# Fitting an antibody to an inhibitor I9 domain

An exposed protein surface poses a problem of mixed chemistry: a binder must cover its nonpolar side chains while offering partners to the polar groups among them. Here that surface belongs to an inhibitor I9 domain-containing protein from Agaricomycetes, and the binder is an antibody Fv. All structures and binding outcomes here are computed rather than measured.

Target sequence: MSGKYIVVFKDHASQDQINDYVNQVTNNGGEVTQHYDTVLKGFAAEMPDHLLTSFQASDIIEYVEPDSIVTTQQ

Starting Fv: VH: EVQLVESGAEVKKPGASVKVSCKASGYTFTLHSIHWVRQAPGQRLEWMGWIRADAAKIKYSQKFQDRVTITRDTSASTAYMELSSLRSEDTAIYYCARLRFVALIDGESYVVLVLYYWGQGTLVTVSS VL: QSALTQPASVSGSPGQSITISCTGTSSDVGRYPAVSWFQQHPGKAPKLMLYDVSNRPSGVSSRFSGSKSGNTASLTISGLQAEDEADYYCSSLGSSFRYVFGGGTKLTVL

Predicted complex (target, then binder):
Amino acid sequence: MSGKYIVVFKDHASQDQINDYVNQVTNNGGEVTQHYDTVLKGFAAEMPDHLLTSFQASDIIEYVEPDSIVTTQQ
Amino acid sequence: EVQLVESGAEVKKPGASVKVSCKASGYTFTLHSIHWVRQAPGQRLEWMGWIRADAAKIKYSQKFQDRVTITRDTSASTAYMELSSLRSEDTAIYYCARLRFVALIDGESYVVLVLYYWGQGTLVTVSS
Amino acid sequence: QSALTQPASVSGSPGQSITISCTGTSSDVGRYPAVSWFQQHPGKAPKLMLYDVSNRPSGVSSRFSGSKSGNTASLTISGLQAEDEADYYCSSLGSSFRYVFGGGTKLTVL
Repeated sequence: MSGKYIVVFKDHASQDQINDYVNQVTNNGGEVTQHYDTVLKGFAAEMPDHLLTSFQASDIIEYVEPDSIVTTQQ
Repeated sequence: EVQLVESGAEVKKPGASVKVSCKASGYTFTLHSIHWVRQAPGQRLEWMGWIRADAAKIKYSQKFQDRVTITRDTSASTAYMELSSLRSEDTAIYYCARLRFVALIDGESYVVLVLYYWGQGTLVTVSS
Repeated sequence: QSALTQPASVSGSPGQSITISCTGTSSDVGRYPAVSWFQQHPGKAPKLMLYDVSNRPSGVSSRFSGSKSGNTASLTISGLQAEDEADYYCSSLGSSFRYVFGGGTKLTVL
């Protein structure tokens, strides 16, 4: 089972640490659909649900939540 | 529809503890965080802390860290905030709130976190 | 934990426009476009009026608008109405994903 998720890293996470998680997504047949590096460090991804548990346990990840982004240009 | 329903008002004496509940519905409880915010009469909103409902991460504000405990019961989709050693200045309305992620459409690669959903508030009165 | 600075009160007459300021630092308001505004009537929970500086949730009147310049965000209410009389709070994302709130502004409609 795959789902869409937003992964947000702590402010001190290095790009190498973030890239390790990006690679875990892609190596497990997922796809990173958006990268965030302006306000919050993170990414949006479609990924297998079994990665969710390991990402939630990570000491450098602040949030892992279902993709429920409200997108607006008003 | 996301809803957060809090427990009823409480009256406590100084030195006691209070535990406020926040029952969530309309979403997968274990995939989101719950924040606790209080408001004393005539005062600003004060952030107290948050819990990721999977219980992997908890944060407390420095002001409350010695007296507050935030927990959850995933089988009941409920978060709890317990404040100990109550004083008269702890008289306040205690709110739970849930984040929502928000992004801009027009090509910017960023996301922000918003305290979007709020419980109705729980009045805790501390009087001698 | 730092606080955002708001005027204690503002007032206006029906039909006028008013602006409430919210001043933070380069570590919060100045760093993140993550400013929210909440309206609070007596005895009620805060209601989100604006998020991400200027975005309105569904069901919020277009009379409410927002902007930000440097370390200061602003809420503007046009066409002021009696029901707008309330307390207004700004908030911003701060360091370590902690929220910072303003002290609140009491809006009186005269």

Numbering runs sequentially along each chain. Antibody residues and edits are labelled VH or VL, and unlabelled residues are the target's. Each design is made from, and compared with, the template, the best design so far.

## The CDR-H2 and CDR-H3 loops

The first design combines VH p.Arg52Asn and p.Ala103Arg. The old arginine, in CDR-H2, hydrogen-bonds to the backbone of Gln56 and Glu62; the alanine, in CDR-H3, rests on Ile69. The pair is predicted to improve binding and becomes the template. VH Asn52 merely packs against Gln56, but VH Arg103 hydrogen-bonds to Tyr36 and forms a salt bridge with Asp67. Reaching this acid plausibly helps, although neither edit is tested alone.

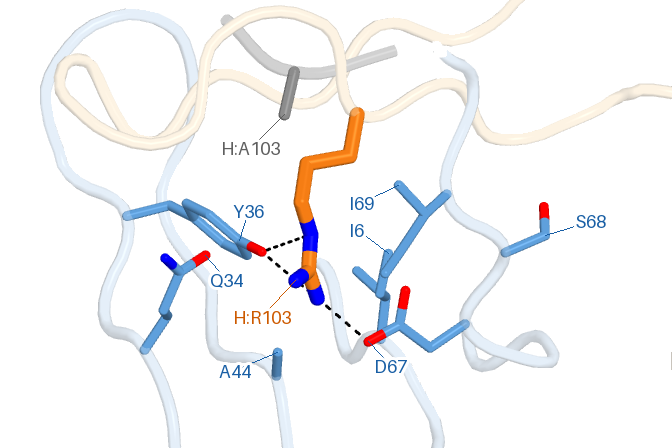
VH p.Ala103Arg near Tyr36, Asp67 and Ile69, with the old side chain gray, the new one orange and target residues blue. Only one of the repeated predictions is pictured each time, with dashes for its possible hydrogen bonds; the text goes by what most predictions agree on, which may be fewer bonds.

Next come VH p.Leu31Ile, p.Ala55Gly, p.Phe101Pro and p.Arg103Ala. The old residues touch, respectively, Pro66; Gln56 and Ala57; the strand residues Ile6, Val8, Tyr63 and Glu65; and Tyr36 and Asp67. This design is less likely to bind, by the model. VH Ile31 adds Leu52, but the glycine loses its contacts and the salt bridge disappears. Proline covers less of the strands and, lacking an amide hydrogen, may explain a lost backbone bond to Ser68.

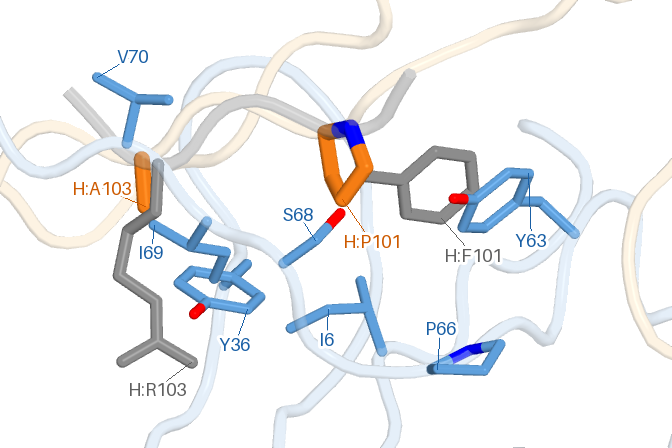
VH p.Phe101Pro and p.Arg103Ala with Ile6, Tyr36, Tyr63 and Ile69.

VH p.Ala55Ile enlarges the residue lying against Gln56 and Ala57, on a target helix. It is predicted to boost binding and is carried forward. Isoleucine touches the same neighbours, so the gain probably comes from covering them more fully.

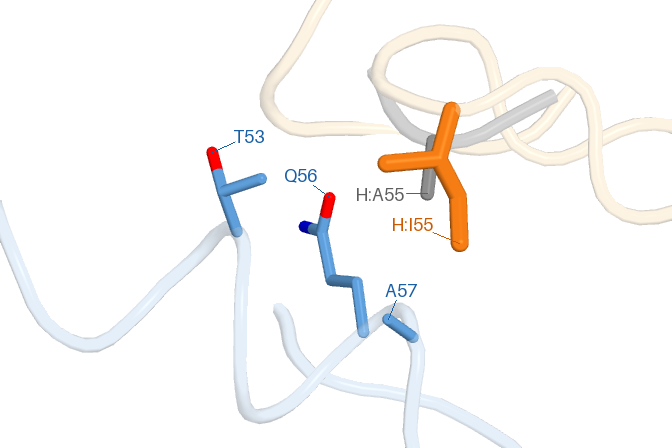
VH p.Ala55Ile beside Thr53, Gln56 and Ala57.

In CDR-H3, VH p.Leu104Phe, p.Ile105Tyr, p.Asp106Arg and p.Ser109Gly arrive together. The leucine packs on Val70 and the isoleucine on Ile69; the aspartate has no lasting partner, and the serine grazes Gln34 and Tyr36. The set is predicted to impair binding. Both aromatic rings make less contact than their predecessors, while arginine and glycine add nothing, suggesting that this target loop accommodates aliphatic shapes better.

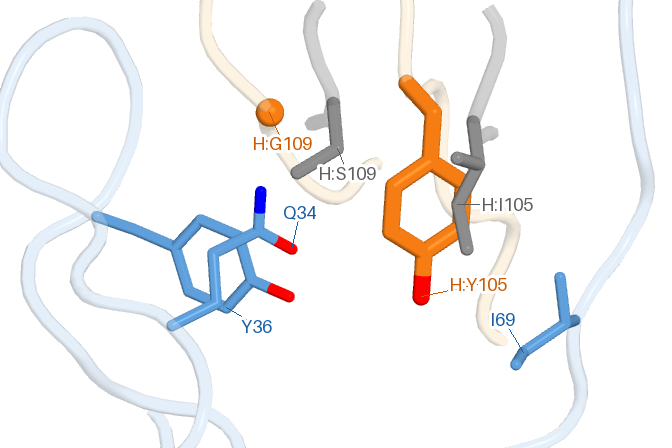
VH p.Ser109Gly and p.Ile105Tyr with Gln34, Tyr36 and Ile69.

## The VL loops and the nonpolar patch

VL p.Arg31Ile replaces a CDR-L1 arginine that forms a salt bridge with Asp11. The edit is predicted to be harmless but no improvement, so the template stays. Isoleucine only brushes Val39. The bridge may be worth little because water competes well for exposed charges.

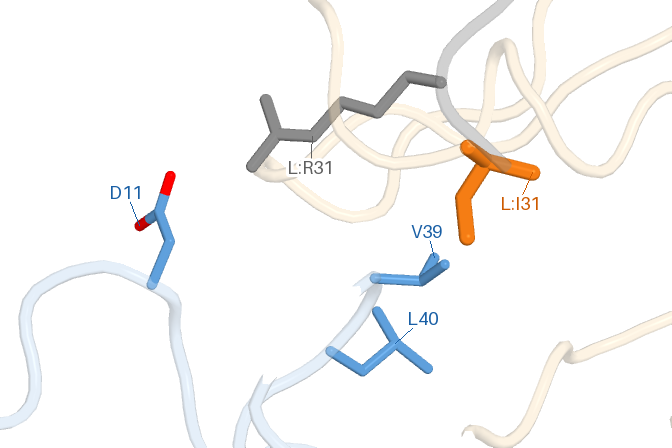
VL p.Arg31Ile near Asp11, Val39 and Leu40.

Another design carries VH p.Phe101Leu, p.Leu104Thr and p.Val111Ile. The phenylalanine covers Ile6, Val8, Tyr63 and Glu65, the leucine Val70, and the valine Ile6 and Tyr36. Together the edits are predicted to be helpful, and they enter the template. VH Leu101 keeps the ring's partners, VH Thr104 eases off Val70, and VH Ile111 extends to Val8 and Leu40. Fuller coverage of this nonpolar patch is a likely contributor.

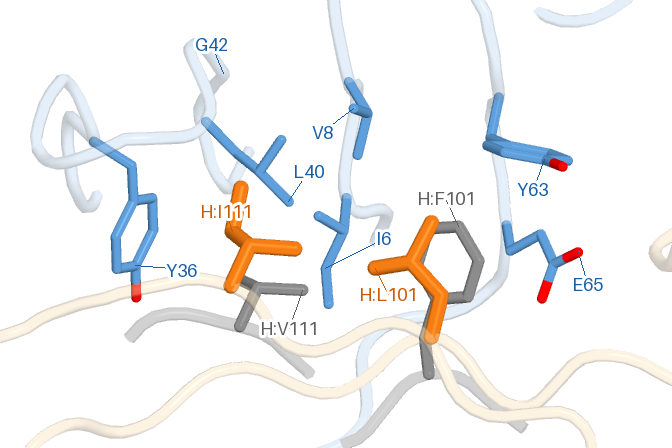
VH p.Phe101Leu and p.Val111Ile over Ile6, Val8, Tyr36, Leu40 and Tyr63.

In CDR-L3, VL p.Leu93Ile alters a residue that skims Leu40, and VL p.Phe97Tyr one that packs against Val8, Lys10, Leu40 and Glu62. Predicted binding is about unchanged, and neither edit is kept. The isoleucine remains marginal, while the tyrosine hydrogen-bonds to Asp11 and the Phe9 backbone. Losing the bond from VH His35 to Tyr63 may offset that gain.

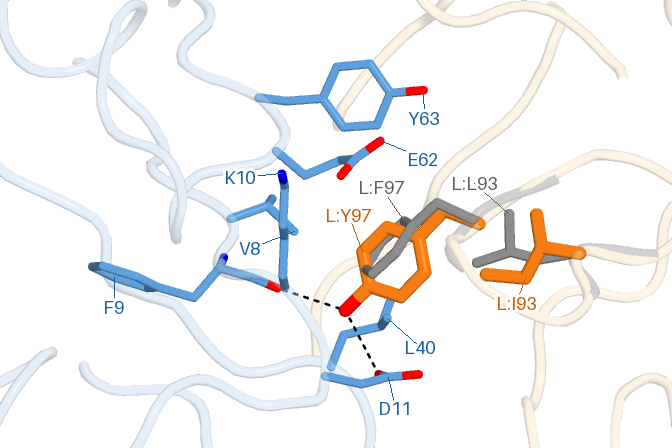
VL p.Phe97Tyr and p.Leu93Ile with Phe9, Asp11 and Leu40.

VH p.Leu31Glu, at the Pro66 contact, is combined with VL p.Tyr32Ala and p.Leu93Arg. The tyrosine bonds to Asp11 and covers Val39 and Leu40, which the VL leucine hardly reaches. The combination is predicted to diminish binding sharply. Alanine gives up nearly all the tyrosine's contacts, and both new charges lie by nonpolar residues without forming salt bridges. Any of these changes could be costly.

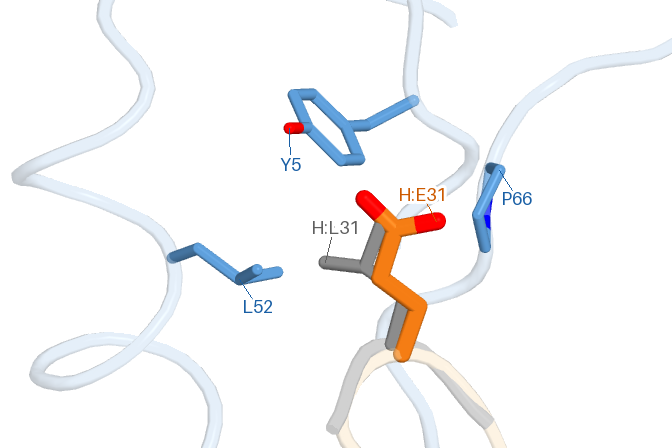
VH p.Leu31Glu near Tyr5, Leu52 and Pro66.

## Around Tyr63 and Tyr36

VH p.His35Pro and p.Asn52Ser replace residues that hydrogen-bond to Tyr63 and Gln56, respectively. By the model, this design is far less likely to bind. Neither replacement holds a contact, and the VH Ser33 backbone loses its bond to Glu65. Proline may also distort the antibody strand supporting CDR-H1.

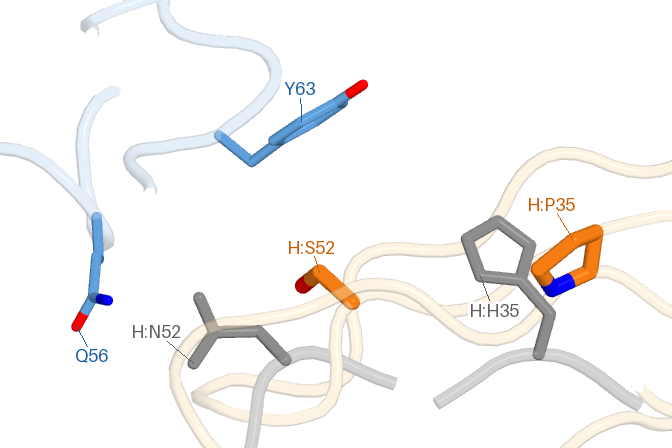
VH p.His35Pro and p.Asn52Ser with Gln56 and Tyr63.

The next design has VH p.Asn52Thr, p.Leu99Phe, p.Tyr110Val and p.Ile111Phe. The asparagine bonds to Gln56, the leucine packs on Tyr63, the tyrosine grazes Tyr36 and Thr38, and the isoleucine covers the nonpolar patch. These edits are predicted to be very harmful. Threonine loses the Gln56 bond and valine contributes little. Both phenylalanines keep the old partners, yet nearby hydrogen bonds to Tyr63 and Glu65 vanish, as though the rings crowd the interface.

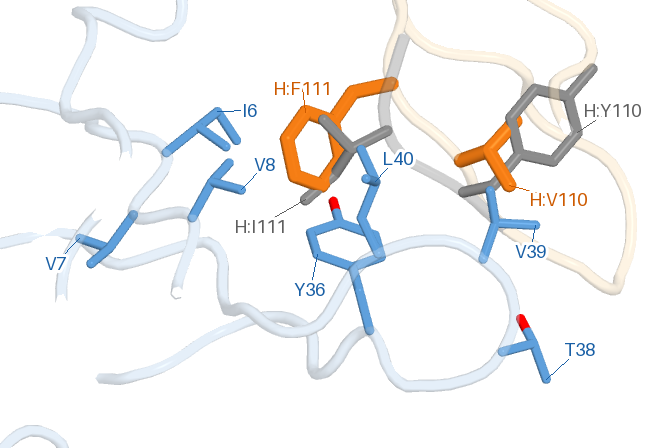
VH p.Ile111Phe and p.Tyr110Val with Ile6, Val8, Tyr36, Val39 and Leu40.

VH p.Ser109Thr changes a serine that now bonds to Gln34 and packs on Tyr36; VL p.Pro57Leu changes a residue without steady target contact. The pair is predicted to diminish binding. Threonine loses the bond despite keeping a hydroxyl, perhaps because its methyl group hinders the approach. The leucine finds no partner, though it could act indirectly.

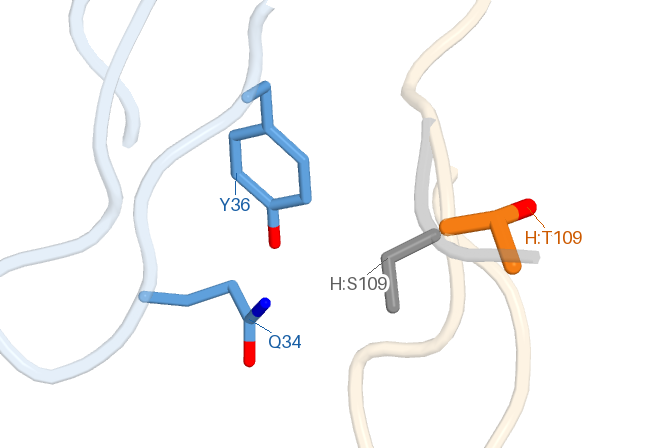
VH p.Ser109Thr beside Gln34 and Tyr36.

VH p.Ile55Ala, p.Lys57Arg and p.Ile111Thr are joined by VL p.Phe97Ile. The isoleucines cover the helix and the nonpolar patch, the lysine bonds to the backbone of Gln56, Ser58 and Ile61, and the phenylalanine lies against Val8, Lys10, Leu40 and Glu62. The design is predicted to impair binding severely. Its placement on the target is too uncertain to assign contacts, but shrinking several nonpolar anchors at once is a plausible cause.

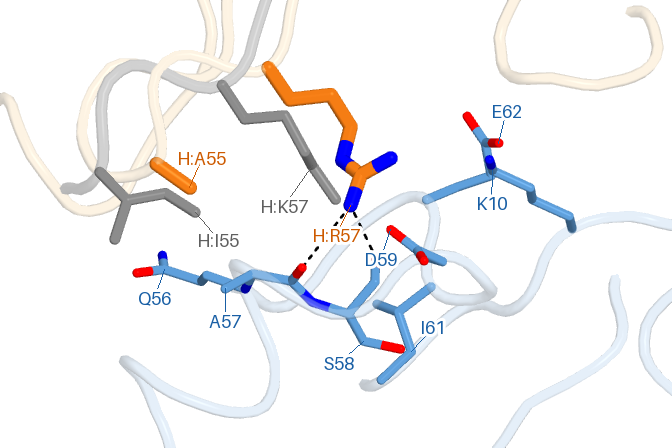
VH p.Lys57Arg and p.Ile55Ala with Gln56, Ala57, Ser58 and Ile61.

VH p.Trp50Gly removes a ring from beside Tyr63, while VH p.Ile111Tyr puts one at the position touching Ile6, Val8, Tyr36 and Leu40. The model makes binding much less likely. The antibody docks differently, with VH Tyr111 against the target's His35, Tyr36 and Asp37. Lost support at Tyr63, excess bulk over the patch, or both may displace it.

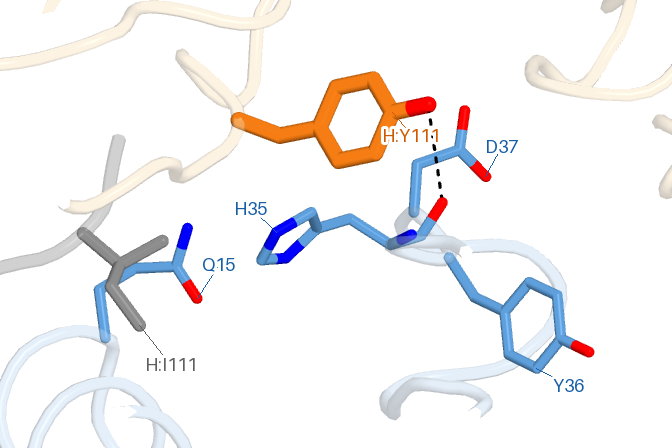
VH p.Ile111Tyr near the target's His35, Tyr36 and Asp37, with the old binder laid onto the new pose.

VH p.Leu99Trp, p.Arg100Met and p.Ile111Val accompany VL p.Phe97Ile. The VH leucine touches Tyr63 and the arginine bonds to Ser68, while the isoleucine and phenylalanine share Val8 and Leu40. A large loss of binding is predicted. Methionine makes no steady contact, and both smaller residues release Val8. Tryptophan reaches Glu65, but hydrogen bonds to Tyr63 and Glu65 disappear, again suggesting crowding.

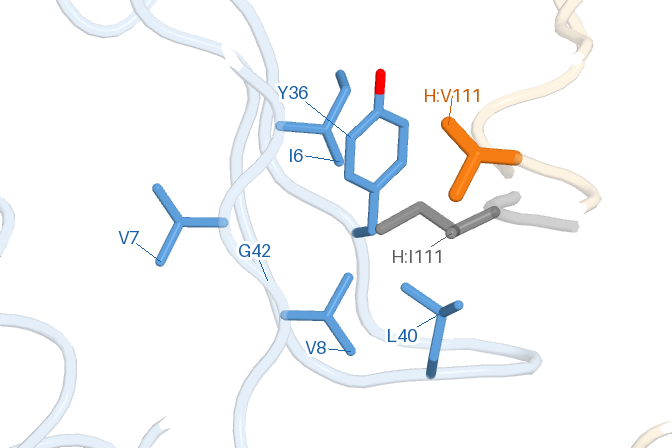
VH p.Ile111Val with Ile6, Val8, Tyr36 and Leu40.

## The Glu65 strand and the surrounding rim

VH p.His32Asn replaces a histidine that bonds to Glu65 and packs against it and Pro66; VH p.Thr104Gly replaces a threonine grazing Val70. The pair is predicted to be strongly harmful. Asparagine preserves the Glu65 bond but leaves Pro66, and the bond from VH His35 to Tyr63 goes. The ring's shape may matter, or glycine may loosen CDR-H3; the contacts alone hardly explain so large a loss.

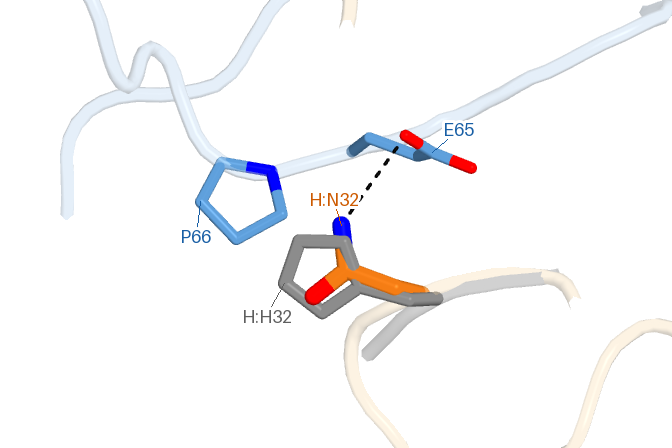
VH p.His32Asn beside Glu65 and Pro66.

VH p.Leu113Phe enlarges a residue packed against Leu40 and Tyr63. On its own, it is predicted to impair binding. The ring adds Val8, but VH His32 and VH His35 lose their bonds to Glu65 and Tyr63. Extra bulk here seems to disturb the neighbouring polar contacts.

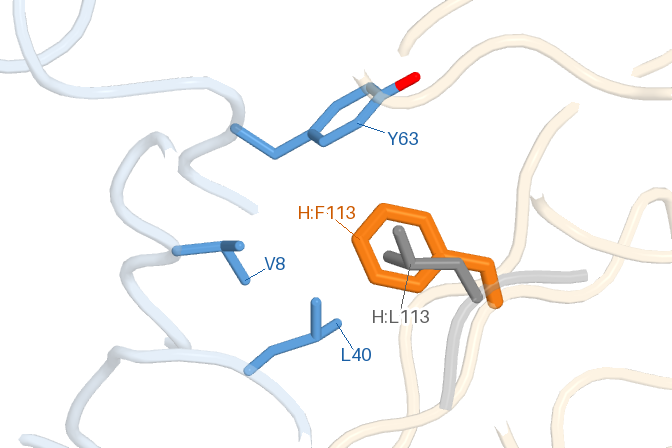
VH p.Leu113Phe with Val8, Leu40 and Tyr63.

VH p.Asp54Leu, p.Val102Leu and p.Ile105Val are combined with VL p.Phe97Tyr. The aspartate bonds to Thr53, the valine touches Ser68 and Val70, the isoleucine Ile69, and the phenylalanine Val8, Lys10, Leu40 and Glu62. This design is predicted to boost binding and becomes the template. VH Leu54 packs on Leu52, the CDR-H3 replacements keep their partners, and VL Tyr97 bonds to the Phe9 backbone. Since that tyrosine brought no net gain in an earlier pairing, broader nonpolar contact with the helix is an attractive, though unisolated, explanation.

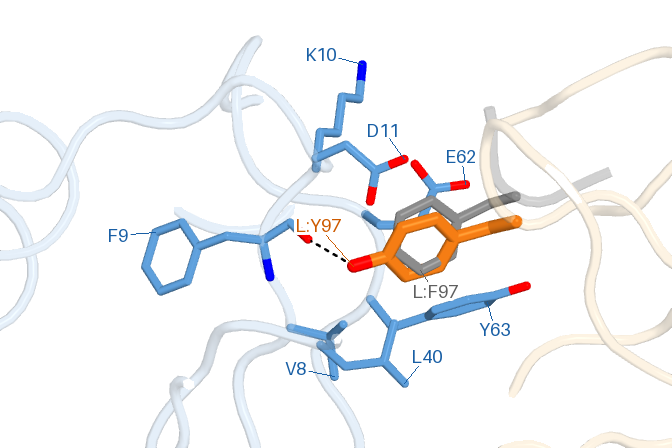
VL p.Phe97Tyr with Val8, Phe9, Lys10, Asp11, Leu40 and Glu62.

## The interface as a whole

That design is the best overall. It has a confidently modelled interface and is predicted to bind far better than the starting Fv.

Final Fv: VH: EVQLVESGAEVKKPGASVKVSCKASGYTFTLHSIHWVRQAPGQRLEWMGWINALIAKIKYSQKFQDRVTITRDTSASTAYMELSSLRSEDTAIYYCARLRLLRTVDGESYIVLVLYYWGQGTLVTVSS VL: QSALTQPASVSGSPGQSITISCTGTSSDVGRYPAVSWFQQHPGKAPKLMLYDVSNRPSGVSSRFSGSKSGNTASLTISGLQAEDEADYYCSSLGSSYRYVFGGGTKLTVL

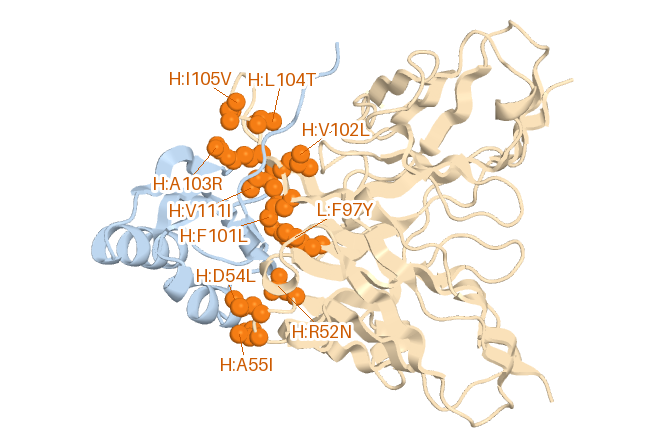
The final complex, with the target pale blue, the binder pale orange and side chains that differ from the start as orange spheres.

The predictions favor medium-sized aliphatic side chains over Ile6, Val8, Leu40 and Tyr63: leucine at VH 99, 101 and 113, and isoleucine at VH 111. Aromatic residues at VH 50, VL 32 and VL 97 flank this core. On the helix they favor isoleucine at VH 55, the only gain traced to a single edit, and possibly leucine at VH 54.

The favored polar contacts are VH Arg103 with Asp67 and Tyr36, VH His32 with Glu65, VH His35 with Tyr63, VH Asn52 with Gln56, and VH Lys57 with the target backbone. The salt bridge from VL 31 appears dispensable.

Most losses involve several edits, so the warnings are tentative: avoid aromatic bulk at VH 99, 111 and 113, proline at VH 35 or 101, unpaired charges beside nonpolar residues, and smaller side chains that uncover the patch or the helix.